# Reading an antibody interface on a PE family protein

The target is a PE family protein from Pseudonocardiaceae, possibly a single domain of it. The site lies on its helices and mixes charged and polar side chains with hydrophobic ones. The binder is an antibody Fv, numbered sequentially along each chain. All structures here are computer models, and all binding outcomes are predictions drawn from them, not measurements.

Target sequence: MSEAGEPGAVPADAGRSSADLAELHAVLRKWRTEREEILADGRELARAVGLAAPPAQDSMSVLHAQATKQSLGELQRHNDALLQQVDSYIEKLAAALQDMQQGEEDAAEEFRRI

Starting design: VH: EVQLVESGGGLIQPGGSLRLSCAASGLILEIQDMHWVRQAPGKGLEWVSVLNVTDRENYADSVKGRFTISRNNSKNTLYLQMNSLRAEDTAIYYCARQRKNYFLSWGQGTLVTVSS VL: DIQMTQSPSSVSASVGDRVTITCRASQGIDDNLAWYQQKPGKAPQLLIYAASTLHSGVPPRFSGSGSGTDFTLTITSLQPEDFASYYCQQINSGKPATFGGGTKVEIK

The two are predicted to dock like this:
Amino acid sequence: MSEAGEPGAVPADAGRSSADLAELHAVLRKWRTEREEILADGRELARAVGLAAPPAQDSMSVLHAQATKQSLGELQRHNDALLQQVDSYIEKLAAALQDMQQGEEDAAEEFRRI
Amino acid sequence: EVQLVESGGGLIQPGGSLRLSCAASGLILEIQDMHWVRQAPGKGLEWVSVLNVTDRENYADSVKGRFTISRNNSKNTLYLQMNSLRAEDTAIYYCARQRKNYFLSWGQGTLVTVSS
Amino acid sequence: DIQMTQSPSSVSASVGDRVTITCRASQGIDDNLAWYQQKPGKAPQLLIYAASTLHSGVPPRFSGSGSGTDFTLTITSLQPEDFASYYCQQINSGKPATFGGGTKVEIK
């Protein structure tokens, strides 16, 4: 049968579980803030790529603009990789939080059935 | 105990706009993949939109460009902004919480009627 | 998009009958299929997920089977509270969900 019936132990466990959920939720919110900054950086990089034109039509000015676009392109790929990594962390944190919340829902339902 | 409560439905003329709300309690909405599903009178269920945990959106083709899903995490509330409404948008609109590959929690629905 | 074809669209049955509802996906979805029950004037409720796993509190007279493209919901001994509409559904994470057209189970 389930673990219902230990009054003193159950309140302590329930309190700790709520505190753990809140702490993990705060970590997720910090990563959402980082995600917003990565997106803002990506928009700035896209704007910079759109503005990278040669100041003159001589071969050195054209080569410089091409090198600048290539460098900005590398930064864009790096920024995209960071976003993917942060999204992966957020997804994992959300899954852990969903499991913790589901465990609390299941425990509360089991208690009511006894 | 999980509750999802939709509101904001009503009667509107074609071309009008409405914003639906789905207030959540007993769950942290910002960590869920959240959906809108609609059901025209006497008809089946039709998926409308999703907002996933990384804020990526997707929409049914029939509503793309007209509907916008969003949430306010501090209010624990999901929204559906519906613009350029048409008669075929008439339906009960449900919000639903996705768990893995199924909808575990549903609201009671709110009726939107688009009629002259 | 994955189309979900559900049959029959309705069935008339008596208490105690066995009812079988089928759902076909237009492409393979492994076991990523759910079944919902909807009573008149109410929101849908989850019955079965992962094709065959009963949701908590669902009576054992409900069962689901299938994988890939062909799925079945069976009610082995129909009860008065089982007269409702039933929907199958597929969803992948973050992608469009699609529902079958529904099956109305009515009293004969």

At the start, the heavy chain makes the contacts. CDR-H1 reaches from the target's Leu21 and Arg32 across to Gln98 and Gln101, CDR-H2 lies by Arg35 and the stretch from Asp87 to Ala94, and CDR-H3 pairs with Asp99 and Glu105. Each round is compared with the reference, the best design so far.

## CDR-H1 and its CDR-H2 neighbor

Q: In round 1, would heavy-chain Glu30→Tyr hurt the binder's grip on the target?

A: No, predicted binding holds steady, and the reference stays. In CDR-H1, Glu30 forms salt bridges with the target's Arg29 and Arg32. Tyrosine gives these up but packs against Arg32, keeping the hydrogen bond to His25 and the backbone hydrogen bond to Arg32. A negative charge seems dispensable here.

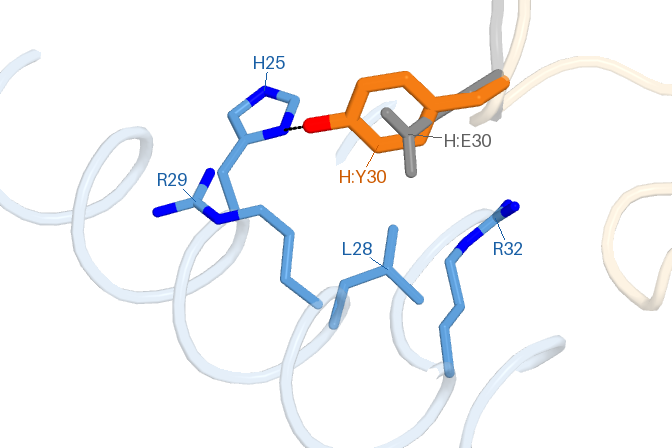
Heavy-chain Glu30→Tyr beside His25, Leu28, Arg29 and Arg32, with the old side chain gray, the new one orange and target residues blue. Each close-up shows one of several predicted models, with close polar atoms joined by dashes; a bond that most other predictions lack is treated as absent in the text.

Q: Is round 2's pair, heavy-chain Ile31→Lys and Asp55→Trp, deleterious to binding?

A: Yes, predicted binding falls sharply, and the pair is discarded. Ile31 rests on the target's Ala94, Leu97 and Gln98, while Asp55 in CDR-H2 forms a salt bridge with Arg32. The variant cannot be placed reliably on the target. A charge on a largely nonpolar patch or a bulky ring replacing an ion pair could be responsible, and this round cannot separate them.

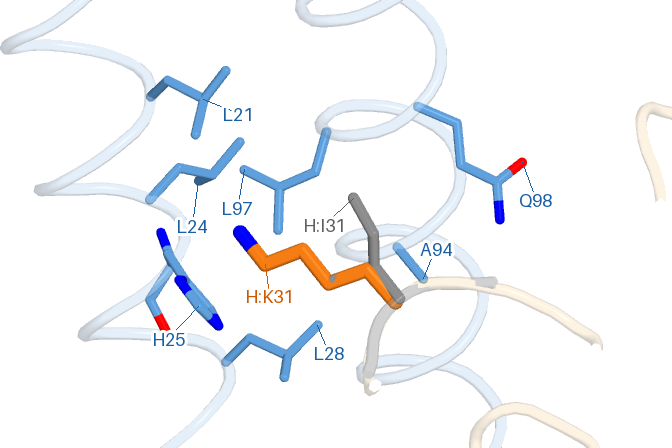
Heavy-chain Ile31→Lys, laid onto the earlier design's pose, near target Ala94, Leu97 and Gln98.

## CDR-H3 at the target's Asp99

Q: I'm tempted to drop round 3's heavy-chain Arg99→Tyr from the panel. Would that mean missing a better binder?

A: Yes, keep it: it is predicted to bind better and becomes the reference. Arginine offers a salt bridge to the target's Asp99. Tyrosine hydrogen-bonds to that aspartate and also lies against Gln98 and Gln102. The ring probably helps by covering the glutamines while still giving the acid a polar partner.

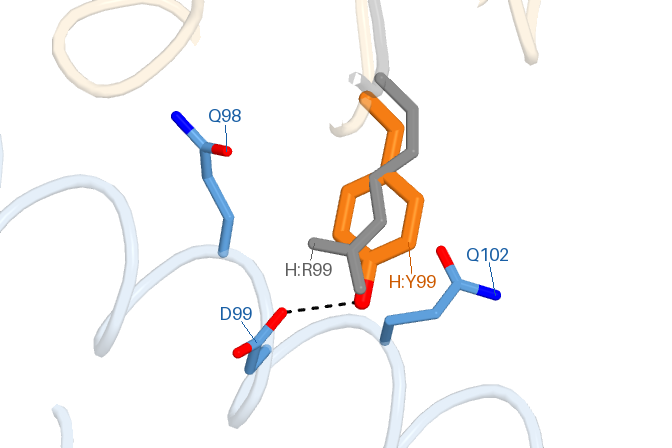
Heavy-chain Arg99→Tyr with target Gln98, Asp99 and Gln102.

Q: Would heavy-chain Tyr99→Leu, in round 4, loosen the grip?

A: Yes, modelled binding weakens, so Tyr99 stays. Leucine still touches the target's Gln102 but loses both the Gln98 packing and the Asp99 hydrogen bond. Hydrophobicity alone apparently cannot replace tyrosine's reach and hydroxyl.

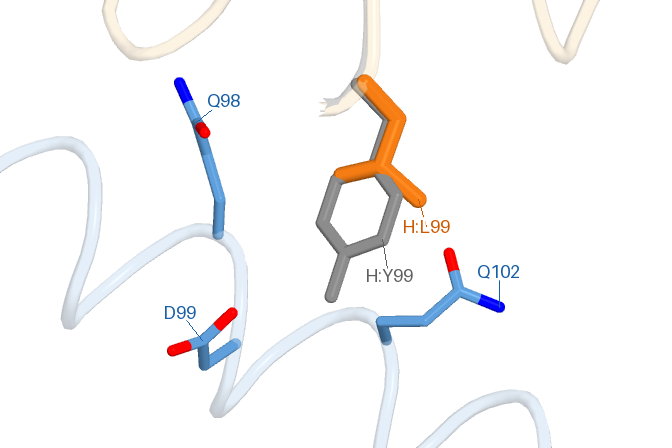
Heavy-chain Tyr99→Leu with target Gln98, Asp99 and Gln102.

## Across the heavy-chain loops

Q: Is round 5's combination of heavy-chain Thr54→Ile and Asn101→Lys deleterious?

A: No, it is predicted to be neutral and is not carried forward. In CDR-H2, isoleucine reproduces threonine's backbone hydrogen bond to the target's Arg35 and its packing on Asp87, Ile90 and Glu91. Neither residue at CDR-H3 position 101 holds a lasting contact. Light-chain Ser56 gains a hydrogen bond to the target's Arg113, without evident benefit.

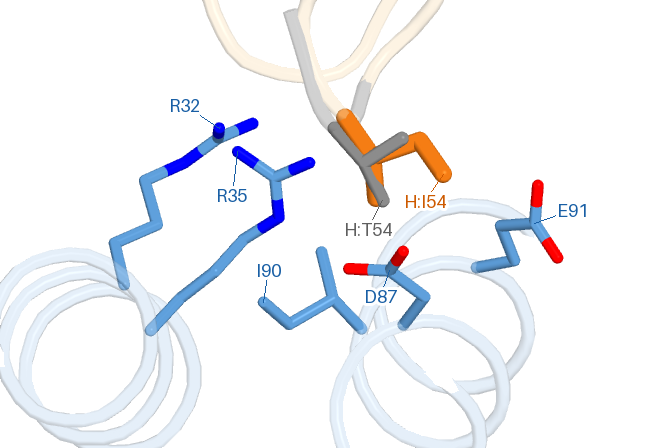
Heavy-chain Thr54→Ile near target Arg35, Asp87, Ile90 and Glu91.

Q: Would dropping round 6's heavy-chain Ile28→Phe and Asp55→Gly mean missing a better binder?

A: No, predicted binding is about the same, and the reference stands. Phenylalanine keeps the packing on the target's His25, but the backbone hydrogen bonds from heavy-chain positions 26 and 28 to Gln101 disappear. Glycine removes both an attraction to the target's Arg32 and a like-charge approach to Glu36, which may offset each other.

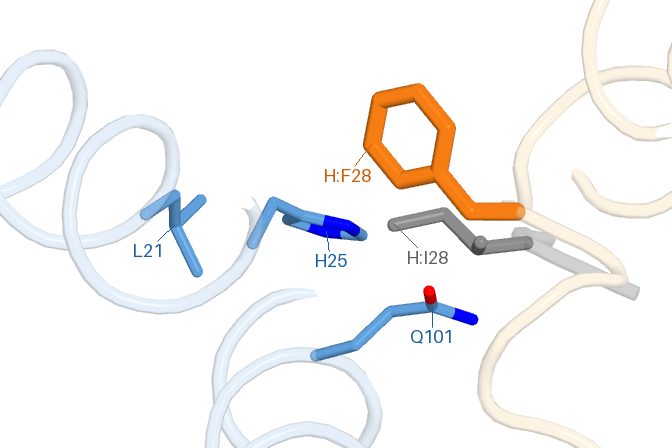
Heavy-chain Ile28→Phe with target Leu21, His25 and Gln101.

Q: In round 7, would heavy-chain Glu30→Asp hurt the grip?

A: No, binding is expected to hold steady, so Glu30 remains. The shorter acid loses the salt bridge to the target's Arg29 and the packing on His25. It still hydrogen-bonds to His25 and stays paired with Arg32, now packing against it too, which seems sufficient.

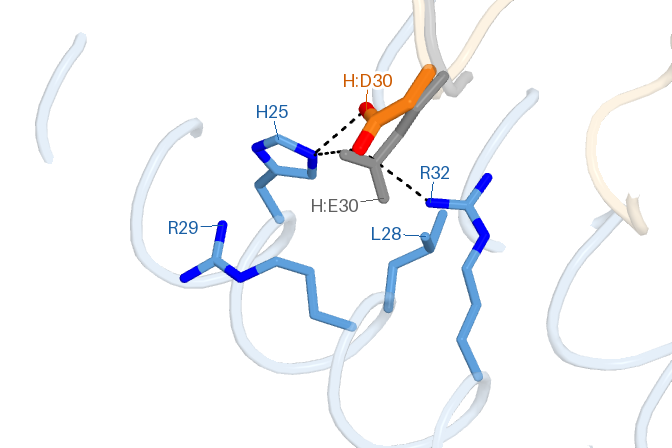
Heavy-chain Glu30→Asp with target His25, Leu28, Arg29 and Arg32.

Q: Is heavy-chain Asp33→Tyr, in round 8, deleterious?

A: No, it is neutral in the prediction and is set aside. This CDR-H1 aspartate has no stable target contact, and tyrosine only grazes the target's Glu91 and Gln98. The ring probably engages too little surface to matter.

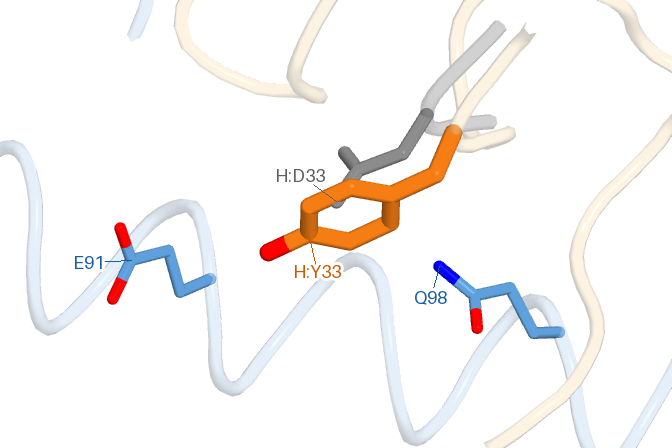
Heavy-chain Asp33→Tyr near target Glu91 and Gln98.

Q: I might drop round 9's heavy-chain Val53→Thr and Thr54→Ile. Would I miss a better binder?

A: No, the pair is predicted to bind about equally, leaving the reference unchanged. Thr53 still packs on the target's Ala94 but no longer on Glu91, while Ile54 matches threonine's contacts. Both backbone hydrogen bonds, to the target's Arg32 and Arg35, survive. Main-chain bonds may explain why this CDR-H2 segment accepts such swaps.

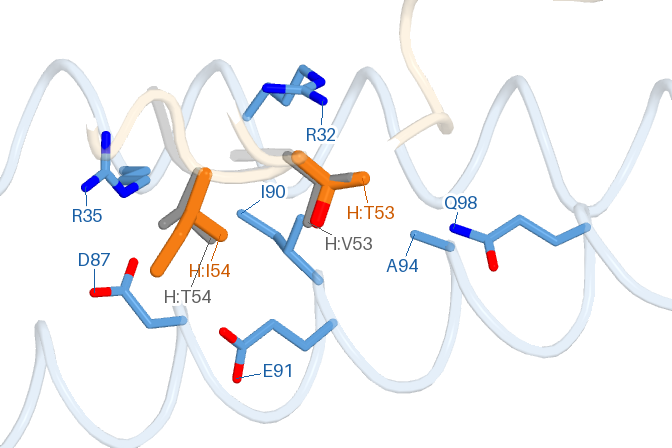
Heavy-chain Val53→Thr and Thr54→Ile near target Arg32, Arg35, Asp87, Ile90, Glu91 and Ala94.

Q: Would round 10's heavy-chain Ile28→Ala and Arg97→Leu hurt the grip?

A: Yes, computed binding weakens, and neither edit is kept. Alanine only brushes the target's His25 and lacks Ile28's backbone hydrogen bond to Gln101. In CDR-H3, Arg97 just skims the target's Gln102 in this reference, and leucine makes no lasting contact. Heavy-chain Glu30 also loses its salt bridge to Arg32. Reduced packing or the missing positive charge could contribute, but neither edit is tested alone.

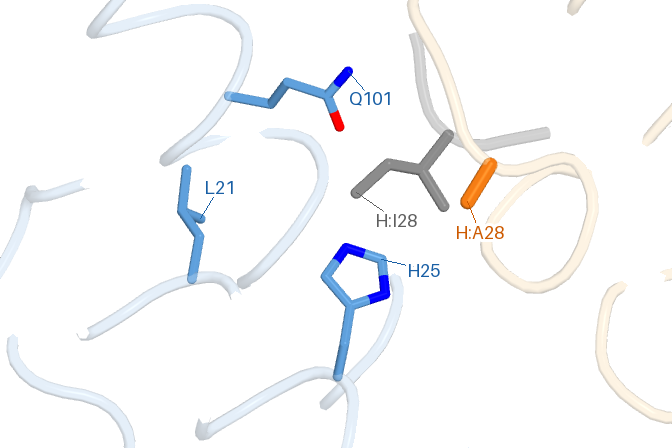
Heavy-chain Ile28→Ala with target Leu21, His25 and Gln101.

## CDR-H1 between the target's His25 and Gln101

Q: Is round 11's pair, heavy-chain Glu30→Asp and Gln32→Phe, deleterious?

A: No, it is predicted to be advantageous, and both edits enter the reference. Asp30 makes the same contacts as in round 7. Phe32 trades glutamine's hydrogen bond to the target's Gln101 for packing on both Gln98 and Gln101, and heavy-chain Ile28 regains contact with Leu21. Because Asp30 alone is neutral on the same reference, Phe32 is the likely source of the gain, though the two may cooperate. Like Tyr99, it lays a ring against glutamines, whose flat amides and methylene groups make good packing surfaces.

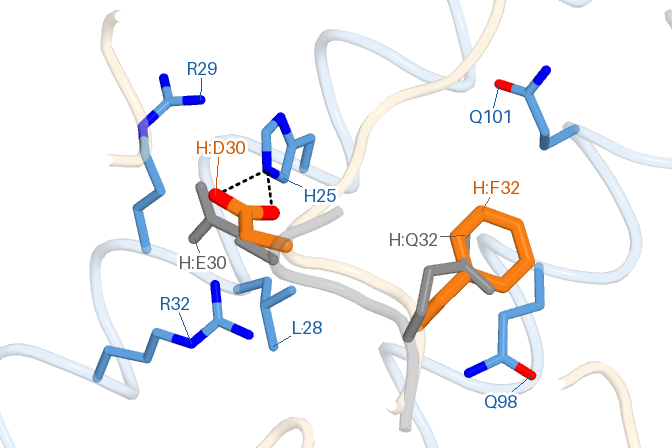
Heavy-chain Glu30→Asp and Gln32→Phe with target His25, Arg29, Arg32, Gln98 and Gln101.

Q: Would leaving out round 12's heavy-chain Ile28→Tyr mean missing a better binder?

A: No, modelled binding is about the same, so Ile28 stays. Tyrosine keeps the packing on the target's Leu21 and His25 and adds Ala22. The contacts do not explain why the extra coverage brings no gain.

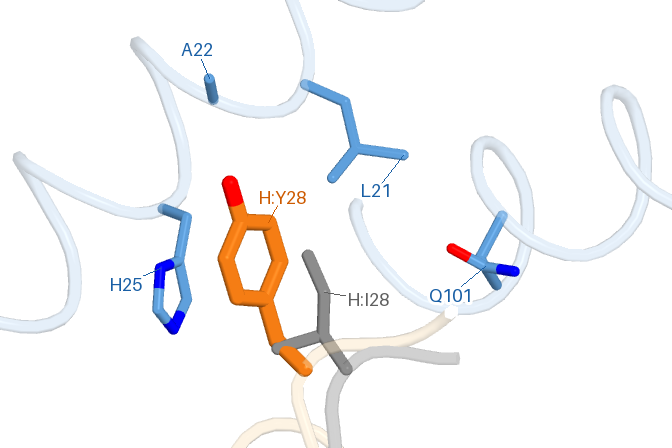
Heavy-chain Ile28→Tyr with target Leu21, Ala22, His25 and Gln101.

Q: In round 13, would heavy-chain Leu27→Met and Thr54→Ser hurt the grip?

A: No, predicted binding holds, and the reference does not change. Either side chain at position 27 only skims the target's Gln101 and Glu105. Ser54 loses the packing on Ile90 and Glu91 but keeps Asp87 and the backbone bond to Arg35. Heavy-chain Asp30 gains a salt bridge to the target's Arg29, so losses and gains may balance.

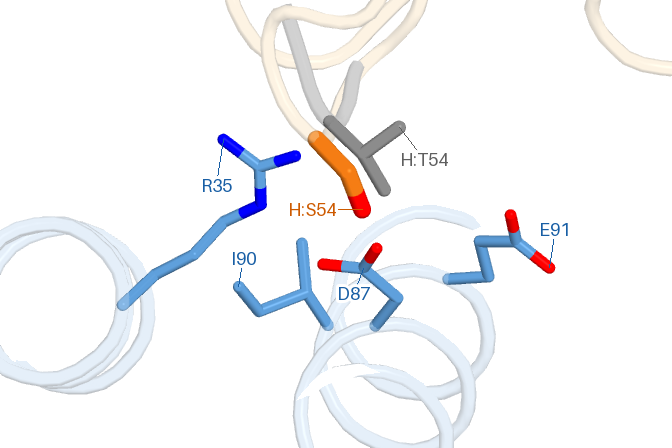
Heavy-chain Thr54→Ser with target Arg35, Asp87, Ile90 and Glu91.

Q: Is heavy-chain Ile31→Lys on its own, in round 14, deleterious?

A: Yes, it is predicted to be deleterious, and Ile31 is retained. Lysine keeps the contact with the target's Leu97 and the backbone hydrogen bond to Gln98, but loses the packing on Gln98. A flexible, charged side chain probably suits this spot less than a compact hydrophobic one. The decline is milder than in round 2, but the references differ, so Trp55's share there remains uncertain.

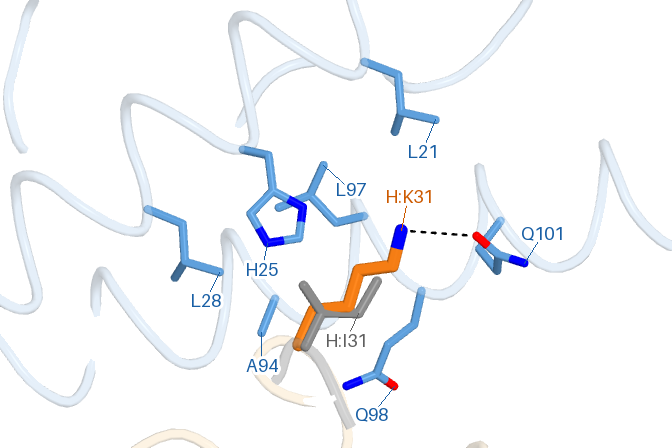
Heavy-chain Ile31→Lys near target Leu28, Ala94, Leu97 and Gln98.

Q: I'm tempted to drop round 15's heavy-chain Leu29→Ile. Would I miss a better binder?

A: No, it is expected to bind about the same, and Leu29 stays. Neither side chain holds onto the target, and the swap preserves size and hydrophobicity. Next door, heavy-chain Asp30 gains packing on the target's His25 while Ile28 loses Leu21.

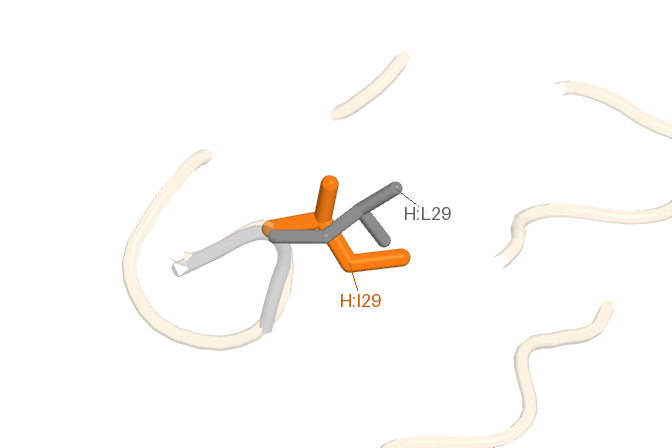
Heavy-chain Leu29→Ile, with no target residue close enough to be drawn.

Q: Would heavy-chain Asp30→Leu, in round 16, hurt the grip?

A: Yes, predicted binding weakens, so Asp30 remains. Leucine packs only on the target's Leu28, giving up the His25 hydrogen bond and every contact with Arg32. Heavy-chain Asp55 picks up a salt bridge to Arg32, evidently without making up the loss. Since uncharged tyrosine is tolerated in round 1, the likelier requirement is the hydrogen bonding that glutamate, aspartate and tyrosine all preserve.

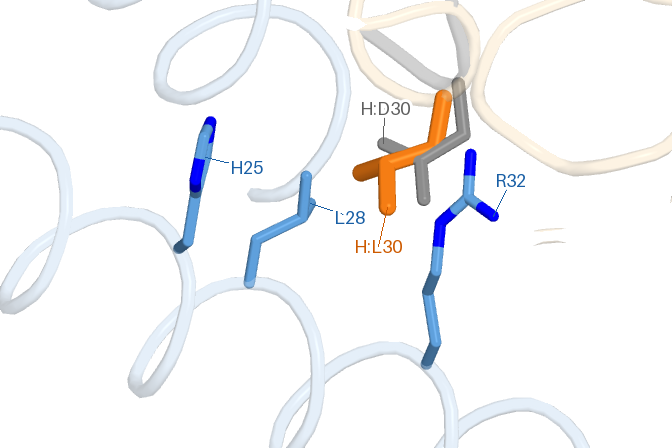
Heavy-chain Asp30→Leu with target His25, Leu28 and Arg32.

## CDR-H2 at the target's Arg35

Q: Is heavy-chain Thr54→Ile alone, in round 17, deleterious?

A: No, it is predicted to be neutral, and Thr54 stays. Both residues bond through the backbone to the target's Arg35 and pack on Asp87, Ile90 and Glu91. In line with rounds 5 and 9, threonine's hydroxyl appears unnecessary.

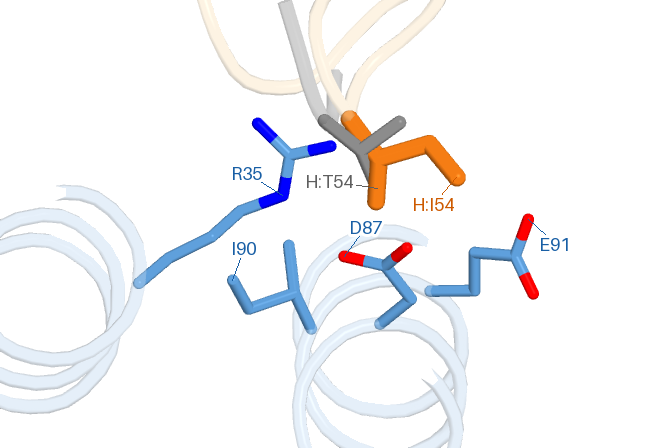
Heavy-chain Thr54→Ile with target Arg35, Asp87, Ile90 and Glu91.

## The whole interface

The best design overall is the round 11 reference, carrying heavy-chain Glu30→Asp, Gln32→Phe and Arg99→Tyr. It is predicted to bind far better than the start, with moderate confidence in the modelled interface.

Final design: VH: EVQLVESGGGLIQPGGSLRLSCAASGLILDIFDMHWVRQAPGKGLEWVSVLNVTDRENYADSVKGRFTISRNNSKNTLYLQMNSLRAEDTAIYYCARQYKNYFLSWGQGTLVTVSS VL: DIQMTQSPSSVSASVGDRVTITCRASQGIDDNLAWYQQKPGKAPQLLIYAASTLHSGVPPRFSGSGSGTDFTLTITSLQPEDFASYYCQQINSGKPATFGGGTKVEIK

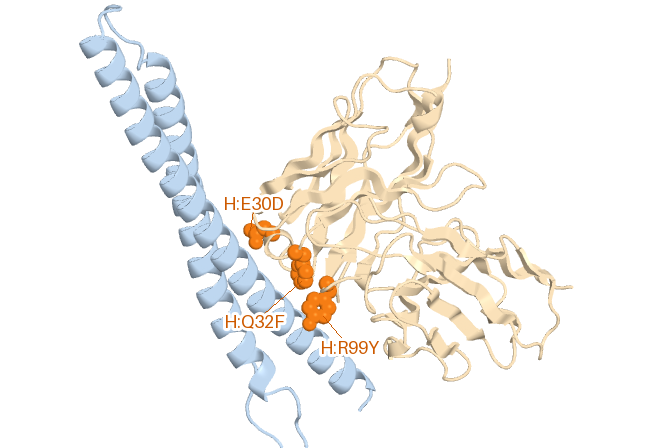
The whole final complex, with the target pale blue, the binder pale orange and side chains that differ from the start shown as orange spheres.

The predictions favor aromatic rings against the target's Gln98, Gln101 and Gln102: tyrosine at heavy-chain position 99, where it also bonds to the target's Asp99, and probably phenylalanine at position 32. Heavy-chain position 31 favors hydrophobic isoleucine against the target's Leu97 and Gln98. Position 30 favors a hydrogen-bonding side chain that engages the target's His25 and keeps the backbone bonded to Arg32.

Heavy-chain position 28 accepts isoleucine or an aromatic ring against the target's His25. Positions 53 and 54 tolerate modest swaps that preserve their backbone bonds to the target's Arg32 and Arg35, while the edits tried at 27, 29, 33 and 101 offer no predicted gain. The predictions argue against lysine at heavy-chain position 31, especially together with Trp55, against leucine at 30 or 99, and against combining Ala28 with Leu97 in the heavy chain.